# Fitting an antibody to a charged and hydrophobic site on a META domain

A surface that mixes arginines with aromatic rings, methionine and exposed backbone poses a chemical problem: a binder must cover the nonpolar parts without leaving buried charges or hydrogen-bonding groups unpaired. Here that surface spans strands and loops of a META domain-containing protein from Parapedobacter tibetensis, and the binder is an antibody Fv.

Target sequence: MIPFLLQIAGETQENSPVYIRFDKAKGSVNGFSGCNRFFGNFHNQDDYIKFNQLASTRMACAEAHKNKLEQEFLAILRDELLRFDVADQTLNIYKDDKLLLMFGLGPLEAL

Starting design: VH: EVQLVQSGAEVKKPGESLKISCKGSGYTFTSYEISWVRQMPGKGLEWMGFIYPGDSDTNYAPSFQGQVTISADKSISTAYLQWSSLKASDTAMYYCARLARAGEAFFFDSWGQGTLVTVSS VL: DIQMTQSPSSLSASVGDRVTITCRASQSFAFDLAWYQQKPGKAPKLLIYAASKLQSGVPSRFSGSGSGTDFTLTISSLQPEDFATYYCQQEDAGKYTFGQGTKVEIK

All structures here are computational predictions, and every outcome is calculated from the modelled interface, not measured. HC and LC mark the antibody's heavy and light chains, each numbered sequentially. Each trial modifies the baseline, the best design so far, and is compared with it.

## Trial 1: HC E33T

HC E33, in CDR-H1, lies against target R58 and hydrogen-bonds to its backbone. What happens when it becomes threonine?

Result: The design ranks worse, and the baseline stays. Threonine still touches target R58, but the hydrogen bond is gone, probably because the shorter side chain cannot reach the backbone.

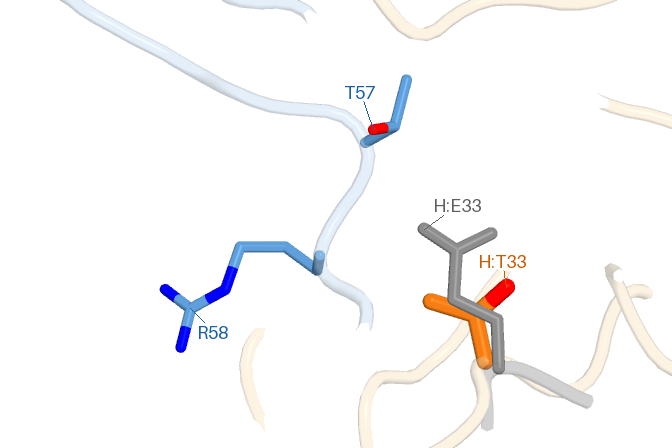
HC E33T, with the old side chain in gray, the new one in orange, and target T57 and R58 in blue. Each close-up shows one of several predicted models, with close polar atoms joined by dashes; the discussion ignores those that don't recur across predictions.

## Trial 2: HC E104D

HC E104, in CDR-H3, hydrogen-bonds to target Y19 and rests against target Y19 and F32. How does a shorter acid fare?

Result: The predicted effect is positive, and HC E104D enters the baseline. Aspartate keeps the same contacts, while LC E91 loses touch with target T57. The contacts do not explain the gain, though a less flexible side chain may cost less to hold in place.

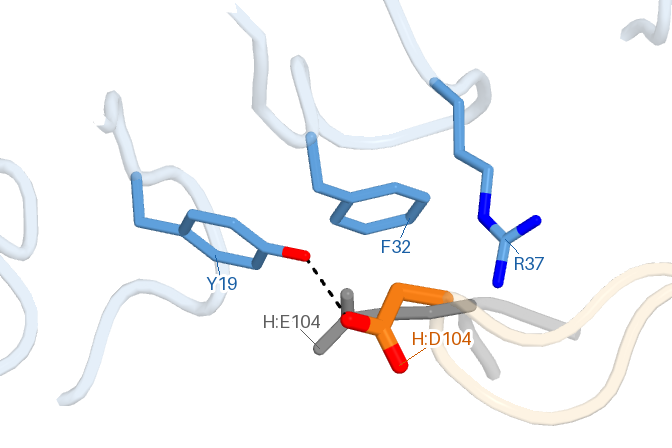
HC E104D beside target Y19, F32 and R37.

## Trial 3: HC Y52S + LC F31I

HC Y52, in CDR-H2, lies against target R58, and LC F31, in CDR-L1, against target R37. What follows from replacing both rings?

Result: The pair is predicted to weaken binding and is dropped. Serine still meets target R58, isoleucine finds no stable partner, and the antibody shifts. HC E33 trades its packing on target R58 for T57, HC N59 reaches target F39, and HC Y32 leaves target M59. HC R101 replaces HC S31 in hydrogen-bonding to the backbone of target A60. Flat rings may suit these arginines better, but neither substitution can be blamed alone.

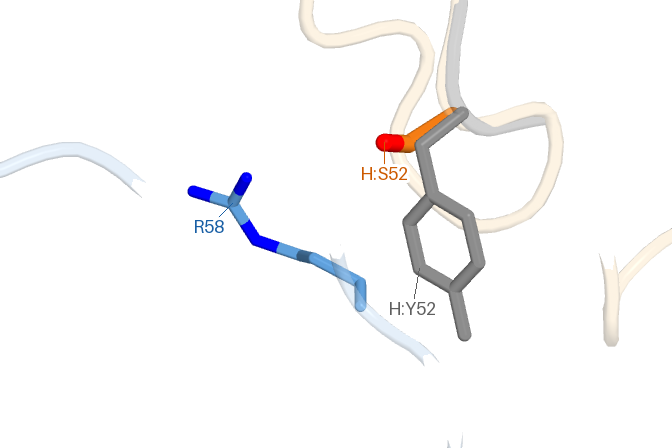
HC Y52S near target R58, with the old binder laid onto the new pose.

## Trial 4: HC E33T

With HC D104 in place, HC E33 still touches target R58 and bonds to its backbone. What does threonine do in this setting?

Result: It ranks far worse and is discarded. Contact with target R58 again survives without the hydrogen bond, and HC F106 also loses target F32. The repeated loss suggests that glutamate's reach to the backbone matters.

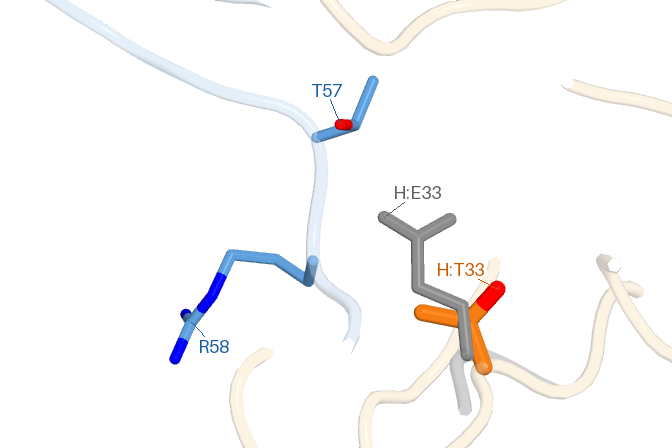
HC E33T next to target T57 and R58.

## Trial 5: LC E91D + A93L

In CDR-L3, LC E91 forms a salt bridge with target R37, and both it and LC A93 touch target F39. What comes of shortening the acid and enlarging the alanine?

Result: The predicted effect is roughly neutral, so the baseline stands. Aspartate keeps the salt bridge and packs against target R37, while leucine contacts target F39. The extra bulk brings no evident benefit, although opposing effects could cancel.

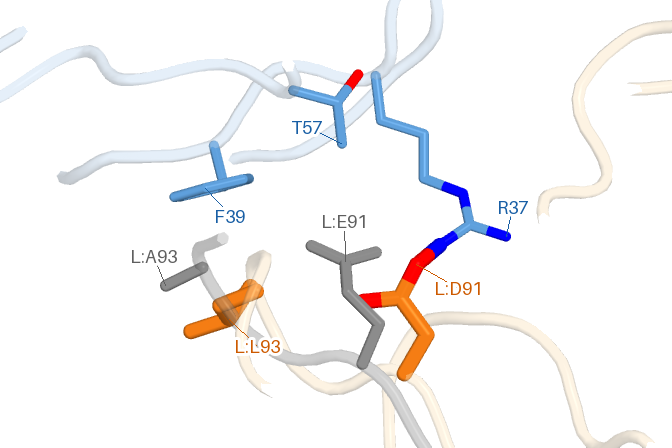
LC E91D + A93L with target R37, F39 and T57.

## Trial 6: LC E91D

LC E91 pairs with target R37 and leans on target F39. What does aspartate do by itself?

Result: The design ranks about the same and is not adopted. The salt bridge persists without the contact to target F39, suggesting that charge matters more than length here. Comparison with trial 5 implies that LC A93L adds little.

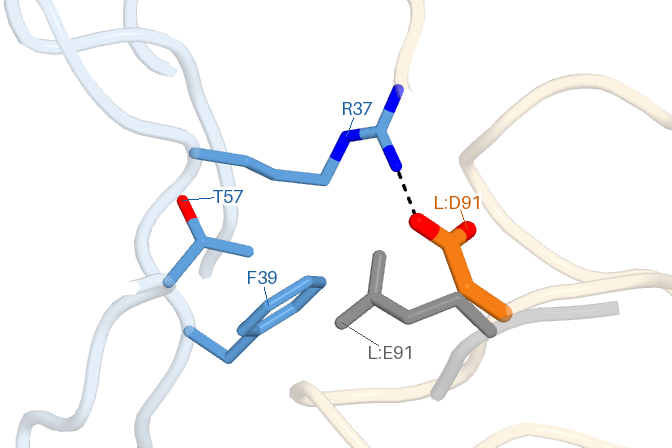
LC E91D beside target R37, F39 and T57.

## Trial 7: HC Y52W + LC D32W

HC Y52 flanks target R58, while LC D32, in CDR-L1, makes a salt bridge with target R37. How does tryptophan fare at both positions?

Result: The predicted effect is strongly negative, and the pair is rejected. The complex cannot be modelled reliably, so new contacts are unknown. Crowding, loss of the charge pair, or both could be responsible.

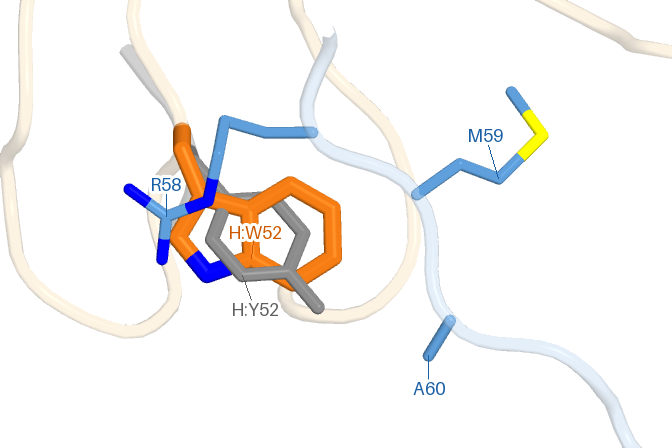
HC Y52W near target R58, M59 and A60.

## Trial 8: HC D57Y + L99I

HC D57, in CDR-H2, forms a salt bridge with target R58, and HC L99, in CDR-H3, sits against target M59. What happens with tyrosine and isoleucine in their places?

Result: This design ranks far worse, with no dependable placement on the target, and the baseline holds. Tyrosine removes a charge and isoleucine changes a hydrophobic shape, but this trial cannot separate their effects.

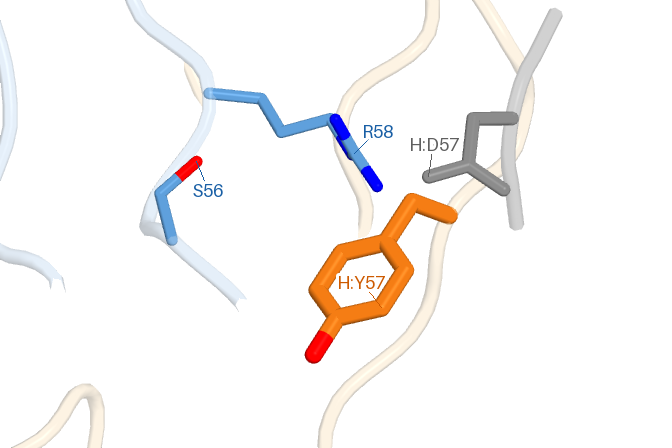
HC D57Y with target S56 and R58.

## Trial 9: HC D104G

HC D104 hydrogen-bonds to target Y19 and contacts target Y19 and F32. What if its side chain is removed?

Result: Glycine is predicted to weaken binding greatly and is not kept. The binding geometry becomes uncertain. Glycine offers no side-chain hydrogen bond and may also loosen CDR-H3.

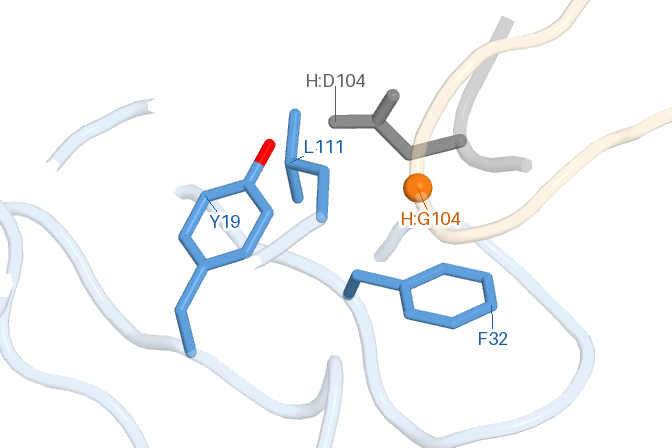
HC D104G near target Y19, F32 and L111.

## Trial 10: HC D104P

What if the same aspartate, bonded to target Y19 and resting on target F32, becomes a rigid proline?

Result: Proline also ranks far worse, yielding no trustworthy complex, so aspartate stays. Since flexible and rigid replacements both lose, the missing carboxylate is a plausible common cause.

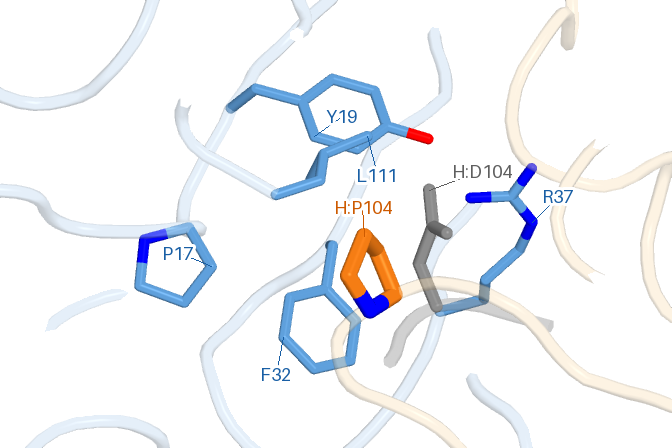
HC D104P among target P17, Y19, F32, R37 and L111.

## Trial 11: HC F50P + L99I

HC F50, in CDR-H2, touches target R58, and HC L99 meets the neighbouring target M59. How do proline and isoleucine compare?

Result: The predicted effect is large and negative, and neither is retained. No reliable arrangement emerges. Proline removes a ring and may distort the backbone, but its contribution cannot be separated from that of isoleucine.

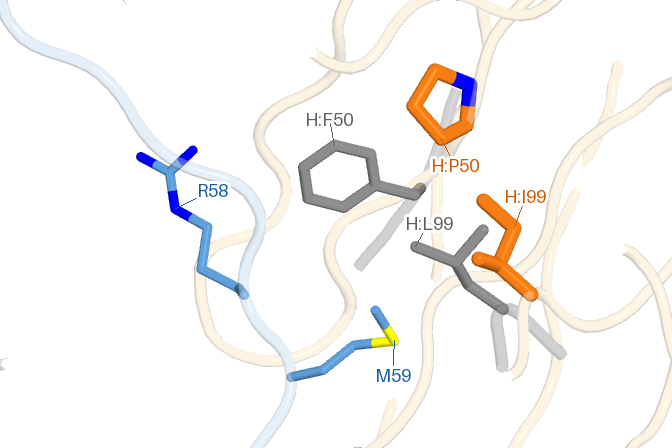
HC F50P + L99I beside target R58 and M59.

## Trial 12: HC Y52N

HC Y52 rests against target R58. What does a smaller, polar asparagine do there?

Result: Binding is predicted to weaken sharply, and tyrosine remains. The antibody's position is unresolved, but this single substitution suggests that tyrosine's broad face supports the arginine. The serine and tryptophan pairs are consistent with a preference for a ring of this size.

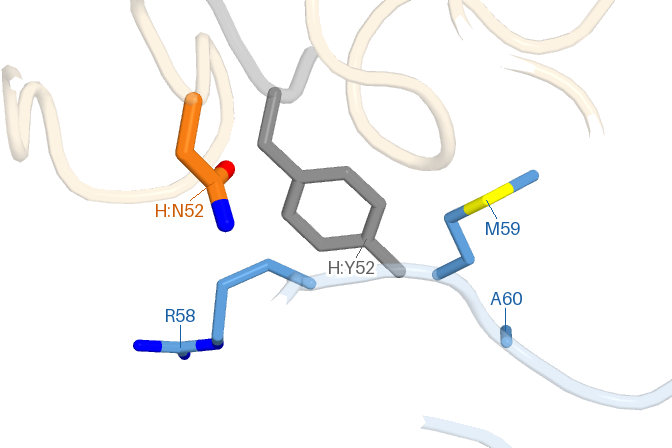
HC Y52N with target R58, M59 and A60.

## Trial 13: HC Y32S + D57V

HC Y32, in CDR-H1, contacts target M59, while HC D57 pairs with the charge of target R58. What follows when they become serine and valine?

Result: The pair ranks worse and is set aside. Serine only grazes target R58 and M59, and valine touches target R58 without a salt bridge. The lost charge pair is a plausible cause, though it is not isolated.

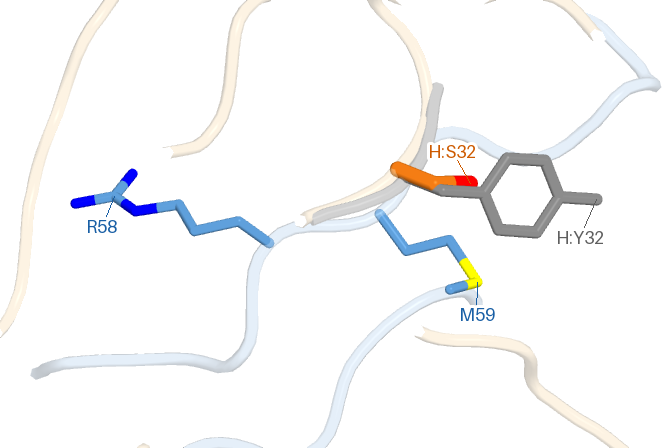
HC Y32S near target R58 and M59.

## Trial 14: HC L99F

HC L99 makes a hydrophobic contact with target M59. How does the larger phenylalanine fare?

Result: The predicted effect is negative, so leucine stays. Despite its size, the ring makes only marginal contact with target M59, and HC F50 loses target R58. It probably fits the space poorly and disturbs nearby packing.

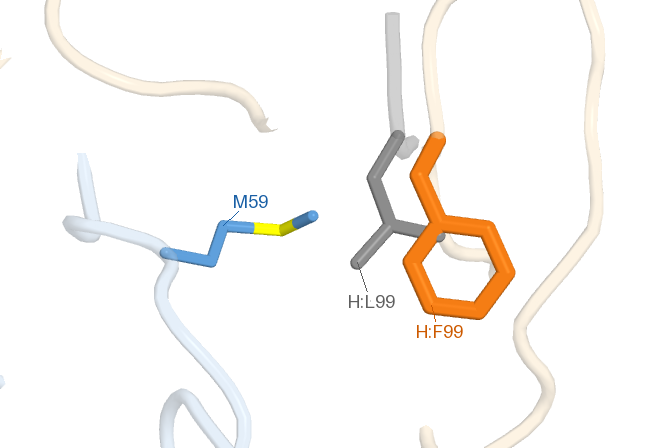
HC L99F beside target M59.

## Trial 15: HC F106A

HC F106, in CDR-H3, contacts target F32, N36, R37, T57 and M59. What happens when it is trimmed to alanine?

Result: The variant ranks far worse and is dropped, with no convincing model of the complex. A methyl group probably leaves a gap where the ring links the target's strand and loop residues.

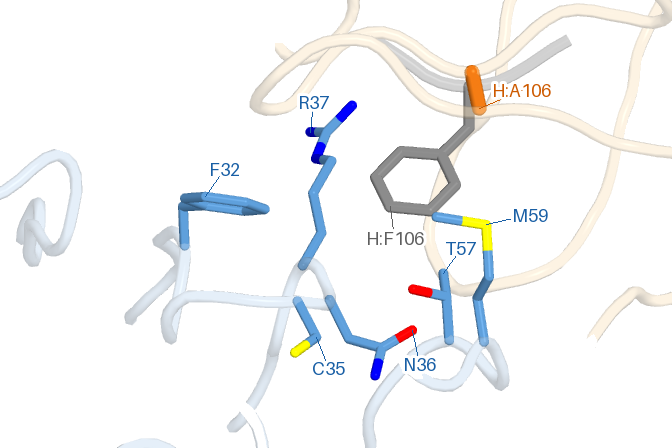
HC F106A amid target F32, C35, N36, R37, T57 and M59.

## Trial 16: HC L99I

HC L99 sits against target M59. What does its isomer isoleucine do alone?

Result: It is predicted to weaken binding greatly, leaving the pose uncertain and the baseline unchanged. Together with HC L99F, this suggests that leucine's shape matters beyond its hydrophobicity. HC L99I alone could also account for trials 8 and 11, which therefore say little about HC D57Y or F50P.

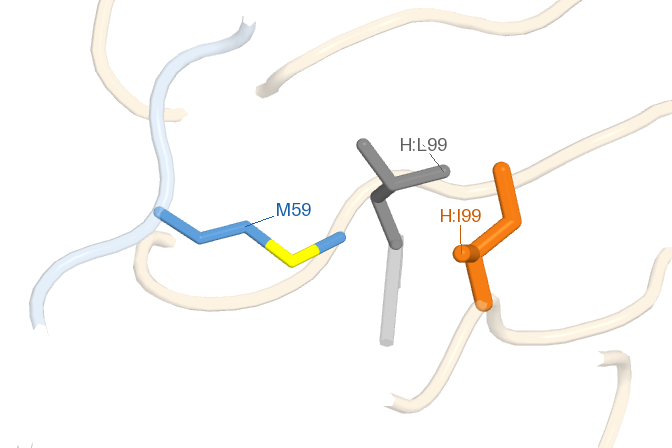
HC L99I next to target M59.

## Trial 17: HC D104A + LC F31P

HC D104 engages target Y19 and F32, and LC F31 lies against target R37. What is the effect of alanine and proline, respectively?

Result: The pair ranks far worse and is rejected, with no reliable contacts to inspect. The loss fits the other removals of the acid at HC 104, although proline in CDR-L1 may contribute.

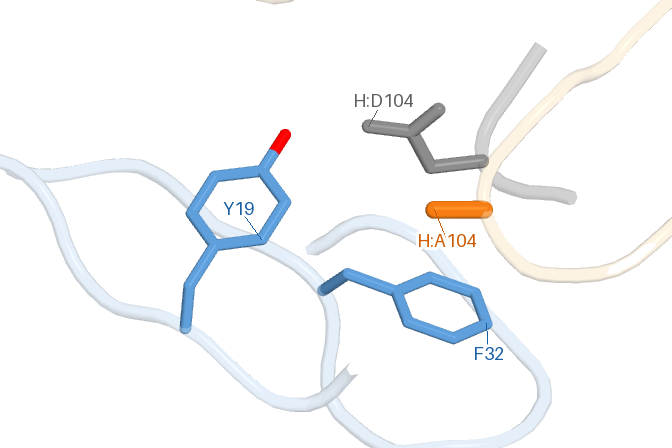
HC D104A with target Y19 and F32.

## Trial 18: HC Y32S + G103E

HC Y32 rests on target M59, while HC G103, in CDR-H3, only brushes target F32. What comes of shrinking the first and giving the second an acidic side chain?

Result: The pair is predicted to strengthen binding and joins the baseline. Serine grazes target R58 and M59, glutamate only skims target F32, and LC E91 regains target T57. These contacts do not clearly explain the gain. Neither substitution is tested alone, and HC Y32S also appears in the losing pair of trial 13, so credit belongs to the combination.

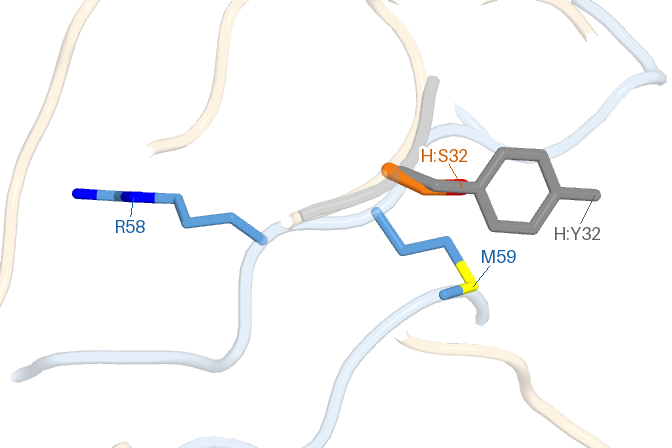
HC Y32S beside target R58 and M59.

## What this target wants from a binder

The best design carries HC Y32S + G103E + E104D. It ranks far better than the start, and its interface is predicted with confidence.

Final design: VH: EVQLVQSGAEVKKPGESLKISCKGSGYTFTSSEISWVRQMPGKGLEWMGFIYPGDSDTNYAPSFQGQVTISADKSISTAYLQWSSLKASDTAMYYCARLARAEDAFFFDSWGQGTLVTVSS VL: DIQMTQSPSSLSASVGDRVTITCRASQSFAFDLAWYQQKPGKAPKLLIYAASKLQSGVPSRFSGSGSGTDFTLTISSLQPEDFATYYCQQEDAGKYTFGQGTKVEIK

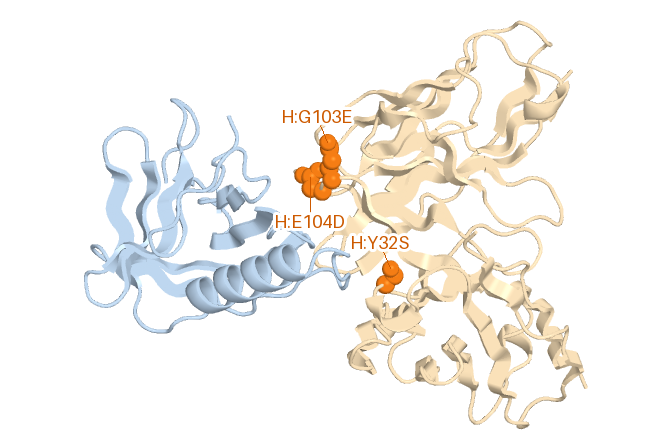
The final complex, with the target in pale blue, the binder in pale orange, and side chains that differ from the start as orange spheres.

Around target R58, the predictions favor acids combined with aromatic rings. The clearest cases are glutamate at HC 33, long enough to reach the backbone, and tyrosine at HC 52. HC F50 and D57 add packing and a salt bridge, though neither is tested alone. HC S31 and R101 hydrogen-bond to the backbone of target A60 and C35, respectively.

In CDR-H3, the predictions favor leucine at HC 99 against target M59, phenylalanine at HC 106 across the site, and an acid at HC 104, preferably aspartate, for target Y19. Serine at HC 32 with glutamate at HC 103 is favored as a pair. CDR-L3 appears more tolerant: either acid at LC 91 pairs with target R37, and leucine at LC 93 makes little difference alongside LC D91.

The predictions argue against shortening HC E33, removing the rings at HC 52 or 106, giving up the acid at HC 104, or treating isoleucine and phenylalanine as stand-ins for HC L99.